The target is a putative nuclease from the castor bean, Ricinus communis, and the sequence shown may be a single domain of it.

Target sequence: MIGGVPPPEGWFKINTDGTWKKSFGIATAAGLFRNSDGQWCGAFAIKLTDCYSAFVAELCSILNGLKIAWDAGFKNIILETDNKISVDTIYGDFDTKCIGDLEDLLITSIKEMLAMAWNVKLQHQYREGNQVAEALANFAVDFPPGKMVMLDYPPESTINLLIEDMHGAKFPRICAA

Starting design, a 72-residue minibinder: QVERDKELIRRKFKEYAPDAEVLDIFKVNFEGKDYYVIEFRKKSGRIKFMDVLAKDLQSERFKEKIILNSKN

In silico complex, binder last:
């Protein structure tokens, strides 16, 4: 899948990303919301505290994306992540015996949100189709710790990627091949 | 220079969005470029954020962005 596919009419798409920069001890989470026309409906980015792995960062990004969507009144959601293990674990398709207590708490919280009165599809998206979320997560690296930034408009760092994603533009040949 | 830039941002907000209150300004370096992220409270009491390239603080684009982001 190249450039991302807009959600069906009446649905919103959330692309999320979590980043763990082990050498600096920095973790971030971000997500962006788009409607069926591919239009930006908002985004979040945060420098996480108390995060110790890429997997925890990814789960935080998913949970925050769901919470924000619910609070915004969105009823039909496709949430995409480039972390397939998160998707498989949440749906019970992954061996959970290697999950720590924090990861289990986050997964349980996500499952509770999925069971609420709305329609949510959680699915894997290749990294090339998730570039805007990745850029937002990387933008958050210099944030004050724990500061949740909500963006009504795209930061300049993501505008070109957002335009390409809205139009379904092809990315480097690696994905297209 | 950061403190001079923050003072300029606060002055631009006072001029173009006088009903908004700037709560925090922090600098982000991303892909070799410096940005400022601005946290502000609208007249309604809602907290909003916007960003700007540090090199664009004197631009009409930044002025227009302040006006747009501060509207209800």
């Amino acid at each position: 899948m190249i450039g991302g596919v807009p959600p069906p009419e009446g649905w919103f798409k959330i692309n999320t990303d979590g980043t763990w920069k082990k050498s600096f001890g920095i973790a971030t989470a971000a997500g962006l919301f788009r409607n069926s026309d591919g239009q930006w409906c908002g985004a979040f980015a945060i420098k996480l505290t108390d995060c110790y792995s890429a997997f925890v960062a990814e789960l935080c990004s998913i949970l925050n994306g769901l919470k924000i969507a619910w609070d915004a009144g969105f009823k039909n959601i496709i949430l995409e992540t480039d972390n397939k293990i998160s998707v498989d674990t949440i749906y019970g398709d992954f061996d959970t015996k290697c999950i720590g207590d924090l990861e289990d708490l986050l997964i349980t919280s996500i499952k509770e949100m999925l069971a609420m009165a709305w329609n949510v599809k959680l699915q894997h998206q290749y990294r090339e189709g998730n570039q805007v979320a990745e850029a937002l997560a990387n933008f958050a690296v210099d944030f004050p710790p724990g500061k949740m930034v909500m963006l009504d408009y795209p930061p300049e760092s993501t505008i070109n990627l957002l335009i390409e994603d809205m139009h379904g533009a092809k990315f480097p040949r690696i994905c297209a091949a | 220079q950061v403190e001079r830039d923050k003072e300029l941002i606060r002055r631009k907000f006072k001029e173009y969005a006088p009903d908004a209150e700037v709560l925090d300004i922090f600098k982000v370096n991303f892909e070799g470029k410096d940005y400022y992220v601005i946290e502000f409270r609208k007249k309604s009491g809602r907290i909003k954020f916007m960003d700007v390239l540090a090199k664009d603080l004197q631009s009409e684009r930044f002025k227009e962005k302040i006006i747009l982001n501060s509207k209800n």

The site spans target residues 135 to 158: a helix carrying Phe139, a loop with Asp142 and Phe143, a strand beginning at Lys147, and a further loop leading to Glu156 and Ser157. The binder meets it with three strands and its second helix. Every structure and binding outcome here is a prediction, as none of these binders has been made or tested.

## Trial 1

Changing binder phenylalanine 26 to tyrosine and phenylalanine 30 to aspartate makes the modelled interface deteriorate sharply. Both sit in the first strand, where Phe26 lies against the target's Phe143, Pro144 and Lys147, and Phe30 against Ala135, Asn138, Phe139 and Ser157. The variant cannot be placed reliably. Burying a hydroxyl or a charge could be costly, but either change may be responsible.

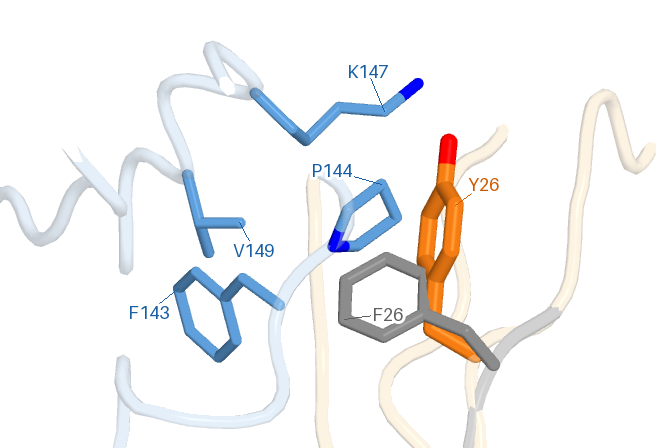
Phenylalanine 26 to tyrosine, overlaid on the earlier pose near Phe143, Pro144 and Lys147, with the old side chain gray, the new one orange and target residues blue. The close-ups each come from a single predicted structure, whose polar contacts are dashed; some don't hold up in repeat predictions, and the text doesn't count them.

## Trial 2

With binder aspartate 24 to leucine and phenylalanine 49 to leucine, the modelled interface deteriorates severely. No dependable pose emerges. Leucine cannot reproduce Asp24's salt bridge to target Lys147, and it offers less surface than the third-strand Phe49 ring, which covers the target's Lys147, Val149 and Met150.

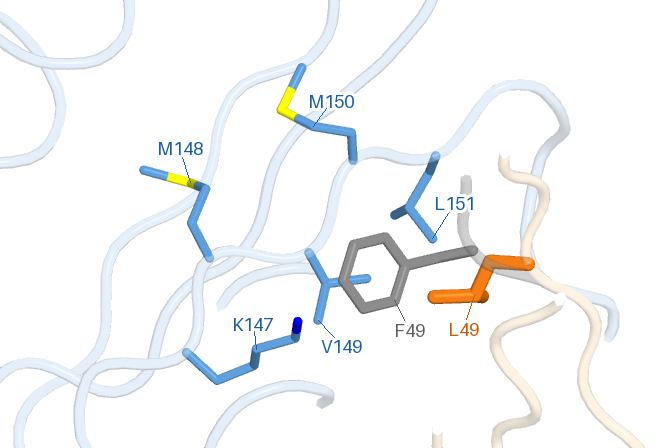
Phenylalanine 49 to leucine, beside target Lys147, Val149 and Met150.

## Trial 3

Binder glutamate 31 to lysine and lysine 65 to leucine together improve the modelled interface. Loop position 31 makes no lasting contact either way, while Leu65, in the second helix, gains a contact with target Glu156. That packing may help, as may removing a negative charge near an acidic site. Both changes enter the working design.

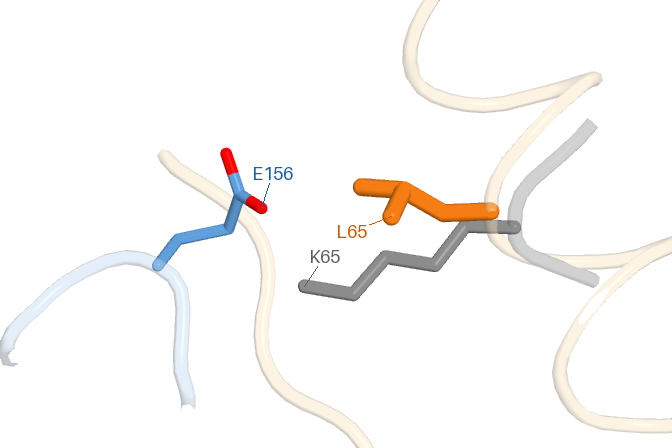
Lysine 65 to leucine, with target Glu156.

## Trial 4

The modelled interface deteriorates on changing binder aspartate 51 to methionine and asparagine 69 to tryptophan. In the working design, third-strand Asp51 hydrogen bonds to the target backbone at Glu156 and Ser157. Met51 gives up those bonds, keeping contact with target Phe139 and reaching Leu162, while Trp69 rests more fully on target Tyr153.

The binder shifts: its Lys31 bonds to the backbone of target Asp165, but its Phe30 and Tyr35 lose packing against Ser157, and Tyr35 also leaves Glu156. The added bulk seems a poor trade for polar anchoring.

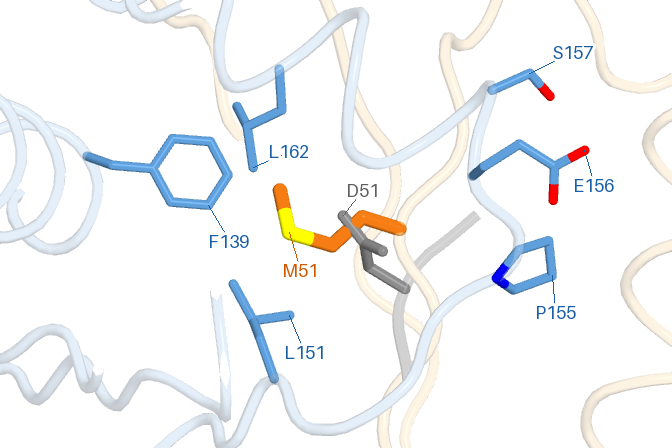
Aspartate 51 to methionine, among target Phe139, Glu156, Ser157 and Leu162.

## Trial 5

A single change, binder valine 28 to isoleucine, causes a large deterioration in the modelled interface. Ile28 touches the same target residues as valine, Phe139, Asp142 and Phe143, but binder Tyr35 loses its packing on Phe139 and Glu156. The fit is apparently so close that one extra carbon disturbs the neighbouring strand.

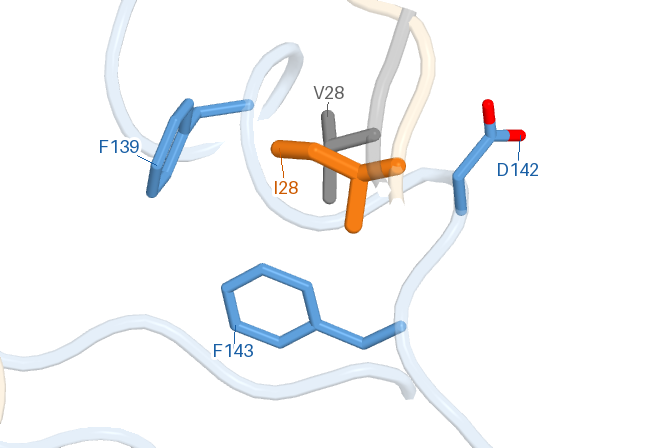
Valine 28 to isoleucine, against target Phe139, Asp142 and Phe143.

## Trial 6

When the binder takes phenylalanine 49 to tyrosine and leucine 65 to phenylalanine, the modelled interface deteriorates. Tyr49 holds on to target Val149 and Met150 but loses Lys147, and Phe65 only grazes target Glu156. Both side chains are larger, yet each packs less.

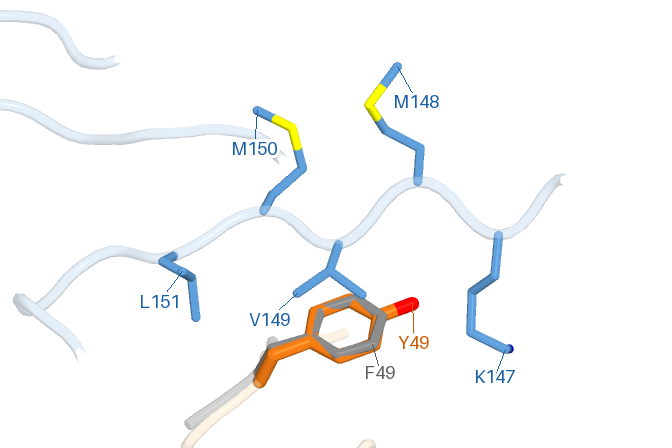
Phenylalanine 49 to tyrosine, along the target strand from Lys147 to Leu151.

## Trial 7

Binder arginine 61 to tyrosine, paired with asparagine 72 to aspartate, makes the modelled interface deteriorate. On the second helix, Arg61's salt bridge to target Glu156 gives way to a glancing touch, and binder Leu65 loses Glu156 too. Terminal position 72 gives up only a faint contact with target Tyr153, so the lost charge pair is the likelier cause.

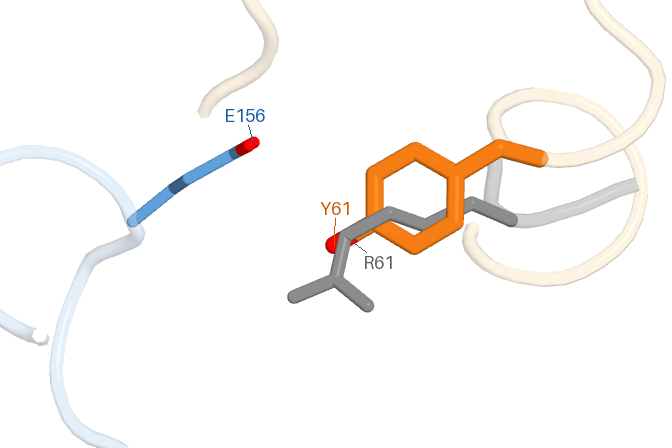
Arginine 61 to tyrosine, facing target Glu156.

## Trial 8

Combining binder valine 28 to isoleucine with phenylalanine 49 to leucine brings a steep deterioration of the modelled interface. The binding position becomes uncertain. Ile28 is already damaging alone, so this says little about the smaller side chain at 49.

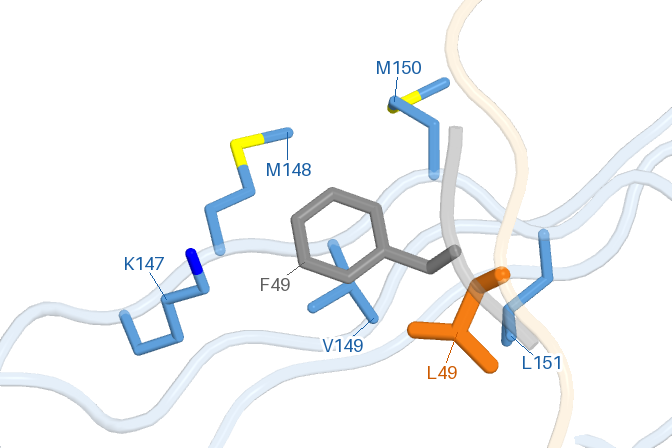
Phenylalanine 49 to leucine, near target Lys147, Val149 and Met150.

## Trial 9

After binder aspartate 24 to proline and leucine 68 to valine, the modelled interface deteriorates badly. No trustworthy pose remains. Proline removes the charge that pairs with target Lys147 and may distort the first strand. Valine, which suits helices less than leucine, also has less reach toward target Tyr153.

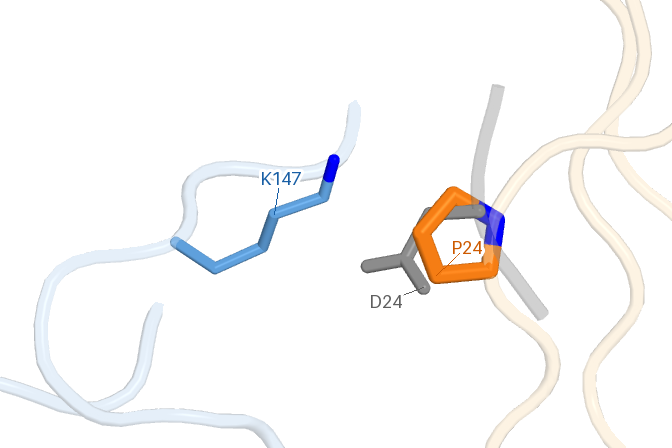
Aspartate 24 to proline, beside target Lys147.

## Trial 10

The modelled interface deteriorates greatly with binder phenylalanine 26 to valine and valine 28 to isoleucine. The complex has no convincing arrangement. Shrinking position 26 evidently does not rescue Ile28, and may leave target Phe143 and Pro144 poorly covered.

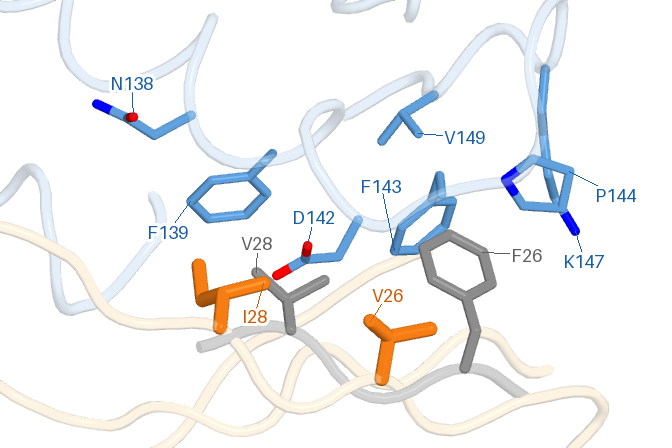
Valine 28 to isoleucine and phenylalanine 26 to valine, near target Phe139, Phe143 and Pro144.

## Trial 11

Binder asparagine 72 to serine leaves the modelled interface essentially unchanged. Serine packs and hydrogen bonds against target Tyr153, which asparagine only brushes. Such contacts may be worth little at an exposed chain end, and the change is not kept.

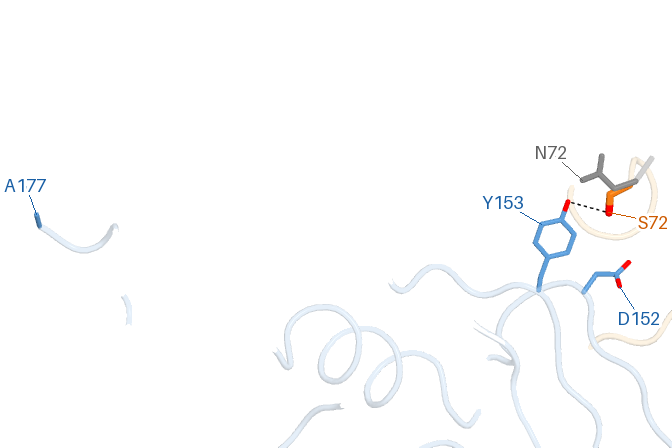
Asparagine 72 to serine, next to target Tyr153.

## Trial 12

With binder valine 28 to isoleucine and phenylalanine 30 to tyrosine, the modelled interface deteriorates heavily. Tyr30 keeps the target's Asn138, Phe139 and Ser157 but loses Ala135. Binder Tyr35 again stops packing on Phe139 and Glu156, just as with Ile28 alone, so the hydroxyl's own cost is unclear.

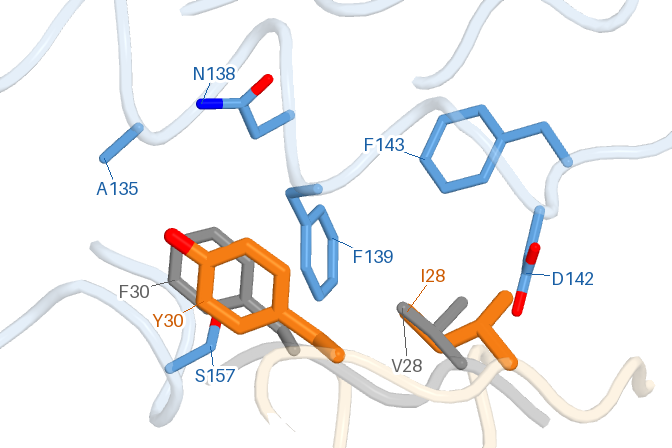
Phenylalanine 30 to tyrosine and valine 28 to isoleucine, around target Ala135, Phe139 and Phe143.

## Trial 13

Changing binder phenylalanine 26 to asparagine and asparagine 29 to lysine produces a major deterioration in the modelled interface. The variant has no well-defined placement. Asn29 bonds to target Asp142 through its own backbone, which lysine could also do, so suspicion falls on putting a small polar group against target Phe143 and Pro144.

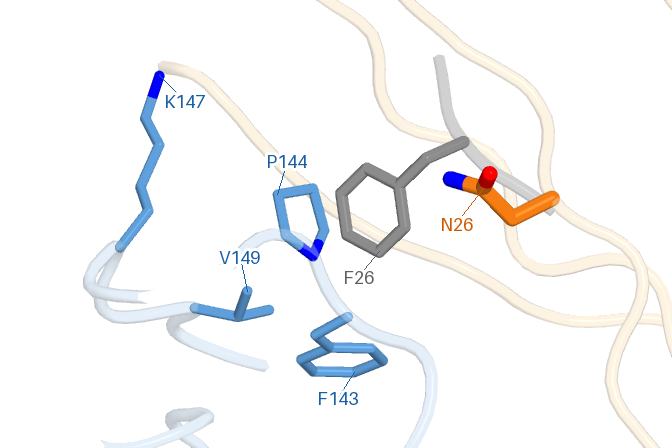
Phenylalanine 26 to asparagine, by target Phe143, Pro144 and Lys147.

## Trial 14

Binder phenylalanine 26 to isoleucine and asparagine 69 to isoleucine make the modelled interface deteriorate markedly. Ile26 retains target Pro144 and Lys147 but loses Phe143, while Ile69 gains packing on target Tyr153. Hydrophobicity alone seems insufficient at 26, although the paired change prevents a firm verdict.

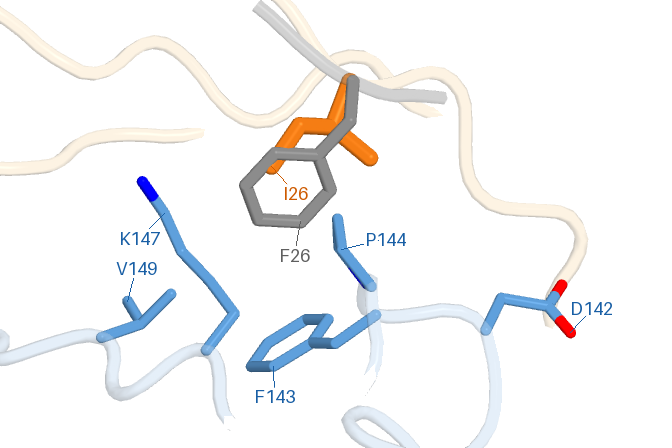
Phenylalanine 26 to isoleucine, with target Phe143, Pro144 and Lys147.

## Trial 15

The modelled interface improves with binder asparagine 29 to arginine and lysine 43 to proline. Arg29 keeps the backbone hydrogen bond to target Asp142, and loop position 43 stays clear of the target, so the contacts do not explain the gain. Longer-range charge attraction or a stiffer loop might contribute. The working design takes both changes.

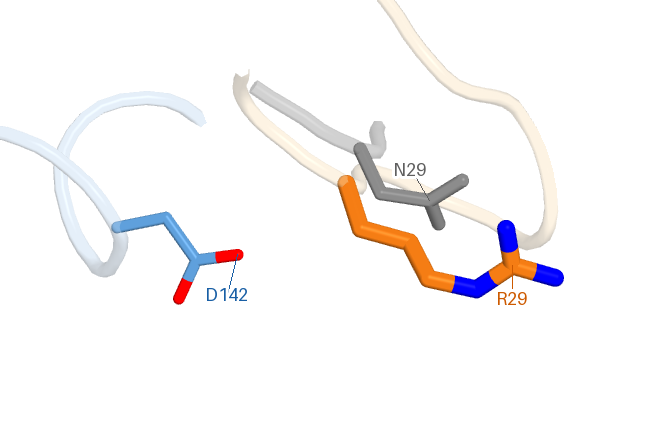
Asparagine 29 to arginine, beside target Asp142.

## Trial 16

On its own, binder aspartate 51 to asparagine improves the modelled interface. Asn51 still touches target Phe139, but exchanges the bonds to Glu156 and Ser157 for hydrogen bonds with Tyr153, including its backbone. An amide can both donate and accept hydrogen bonds, which may suit this spot better than aspartate's charge or methionine's nonpolar chain.

Nearby, binder Phe30 gains target Thr158, binder Lys31 gains Ser157, and binder Tyr35 moves its packing from Ser157 to Pro155. Binder Leu65 and Leu68 release Glu156 and Tyr153, respectively. Asn51 joins the working design.

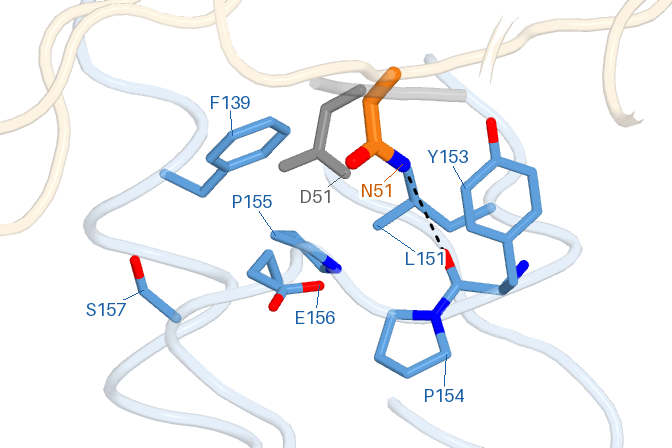
Aspartate 51 to asparagine, near target Phe139, Tyr153 and Glu156.

## Trial 17

Binder leucine 53 to phenylalanine and asparagine 69 to lysine leave the modelled interface about level. Third-strand Phe53 rests on target Glu156 as leucine does, while binder Lys69 and Asn51 gain packing on target Tyr153. Extra contact there again brings no net benefit, and neither change is kept.

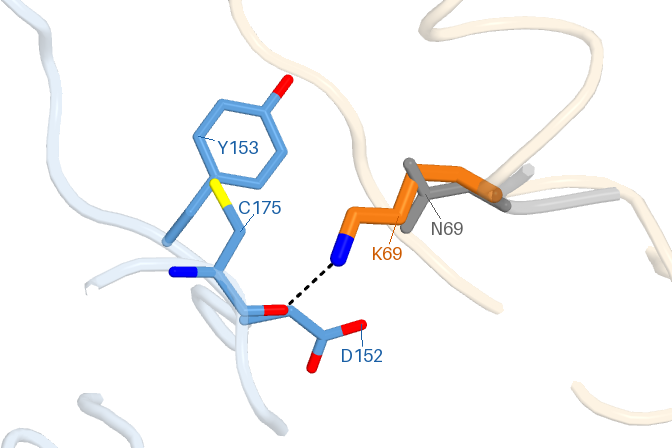
Asparagine 69 to lysine, near target Asp152 and Tyr153.

## The final design

The best design is the one from trial 16, carrying Arg29, Lys31, Pro43, Asn51 and Leu65. Its modelled interface is confidently placed and greatly improved over the start.

Final sequence: QVERDKELIRRKFKEYAPDAEVLDIFKVRFKGKDYYVIEFRKPSGRIKFMNVLAKDLQSERFKELIILNSKN

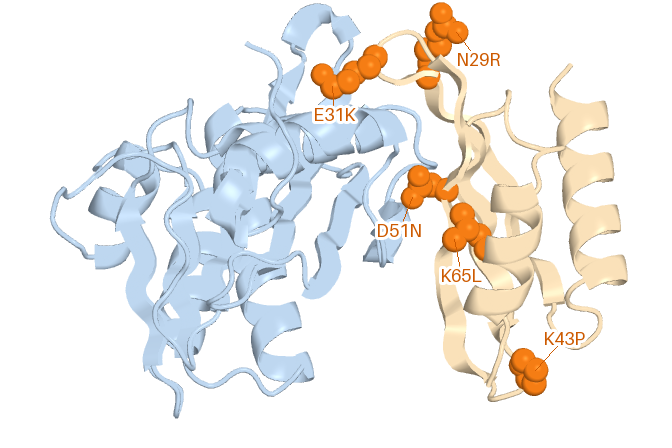
The whole final complex, with the target pale blue, the binder pale orange and side chains that differ from the start as orange spheres.

## What the target wants

The predictions favor a closely fitted hydrophobic face over the target's Phe139, Phe143 and Val149, supplied by binder Phe26, Val28, Phe30, Tyr35, Val37 and Phe49. Valine over isoleucine at 28 is the clearest preference. Every replacement of the three phenylalanines also fares worse, though always alongside another change.

Around that face, the favored design keeps complementary charges: binder Asp24 and Glu39 for target Lys147, binder Lys48 for Asp152, and binder Arg61 for Glu156. Position 51 does best with a small neutral amide that can bond to the target backbone. Lys31 with Leu65, and Arg29 with Pro43, are supported only as pairs.

The predictions argue against crowding position 28, shrinking the central rings or making them polar, and trading polar anchors for bulk. Extra contact with target Tyr153 from binder positions 69 and 72 shows no predicted benefit.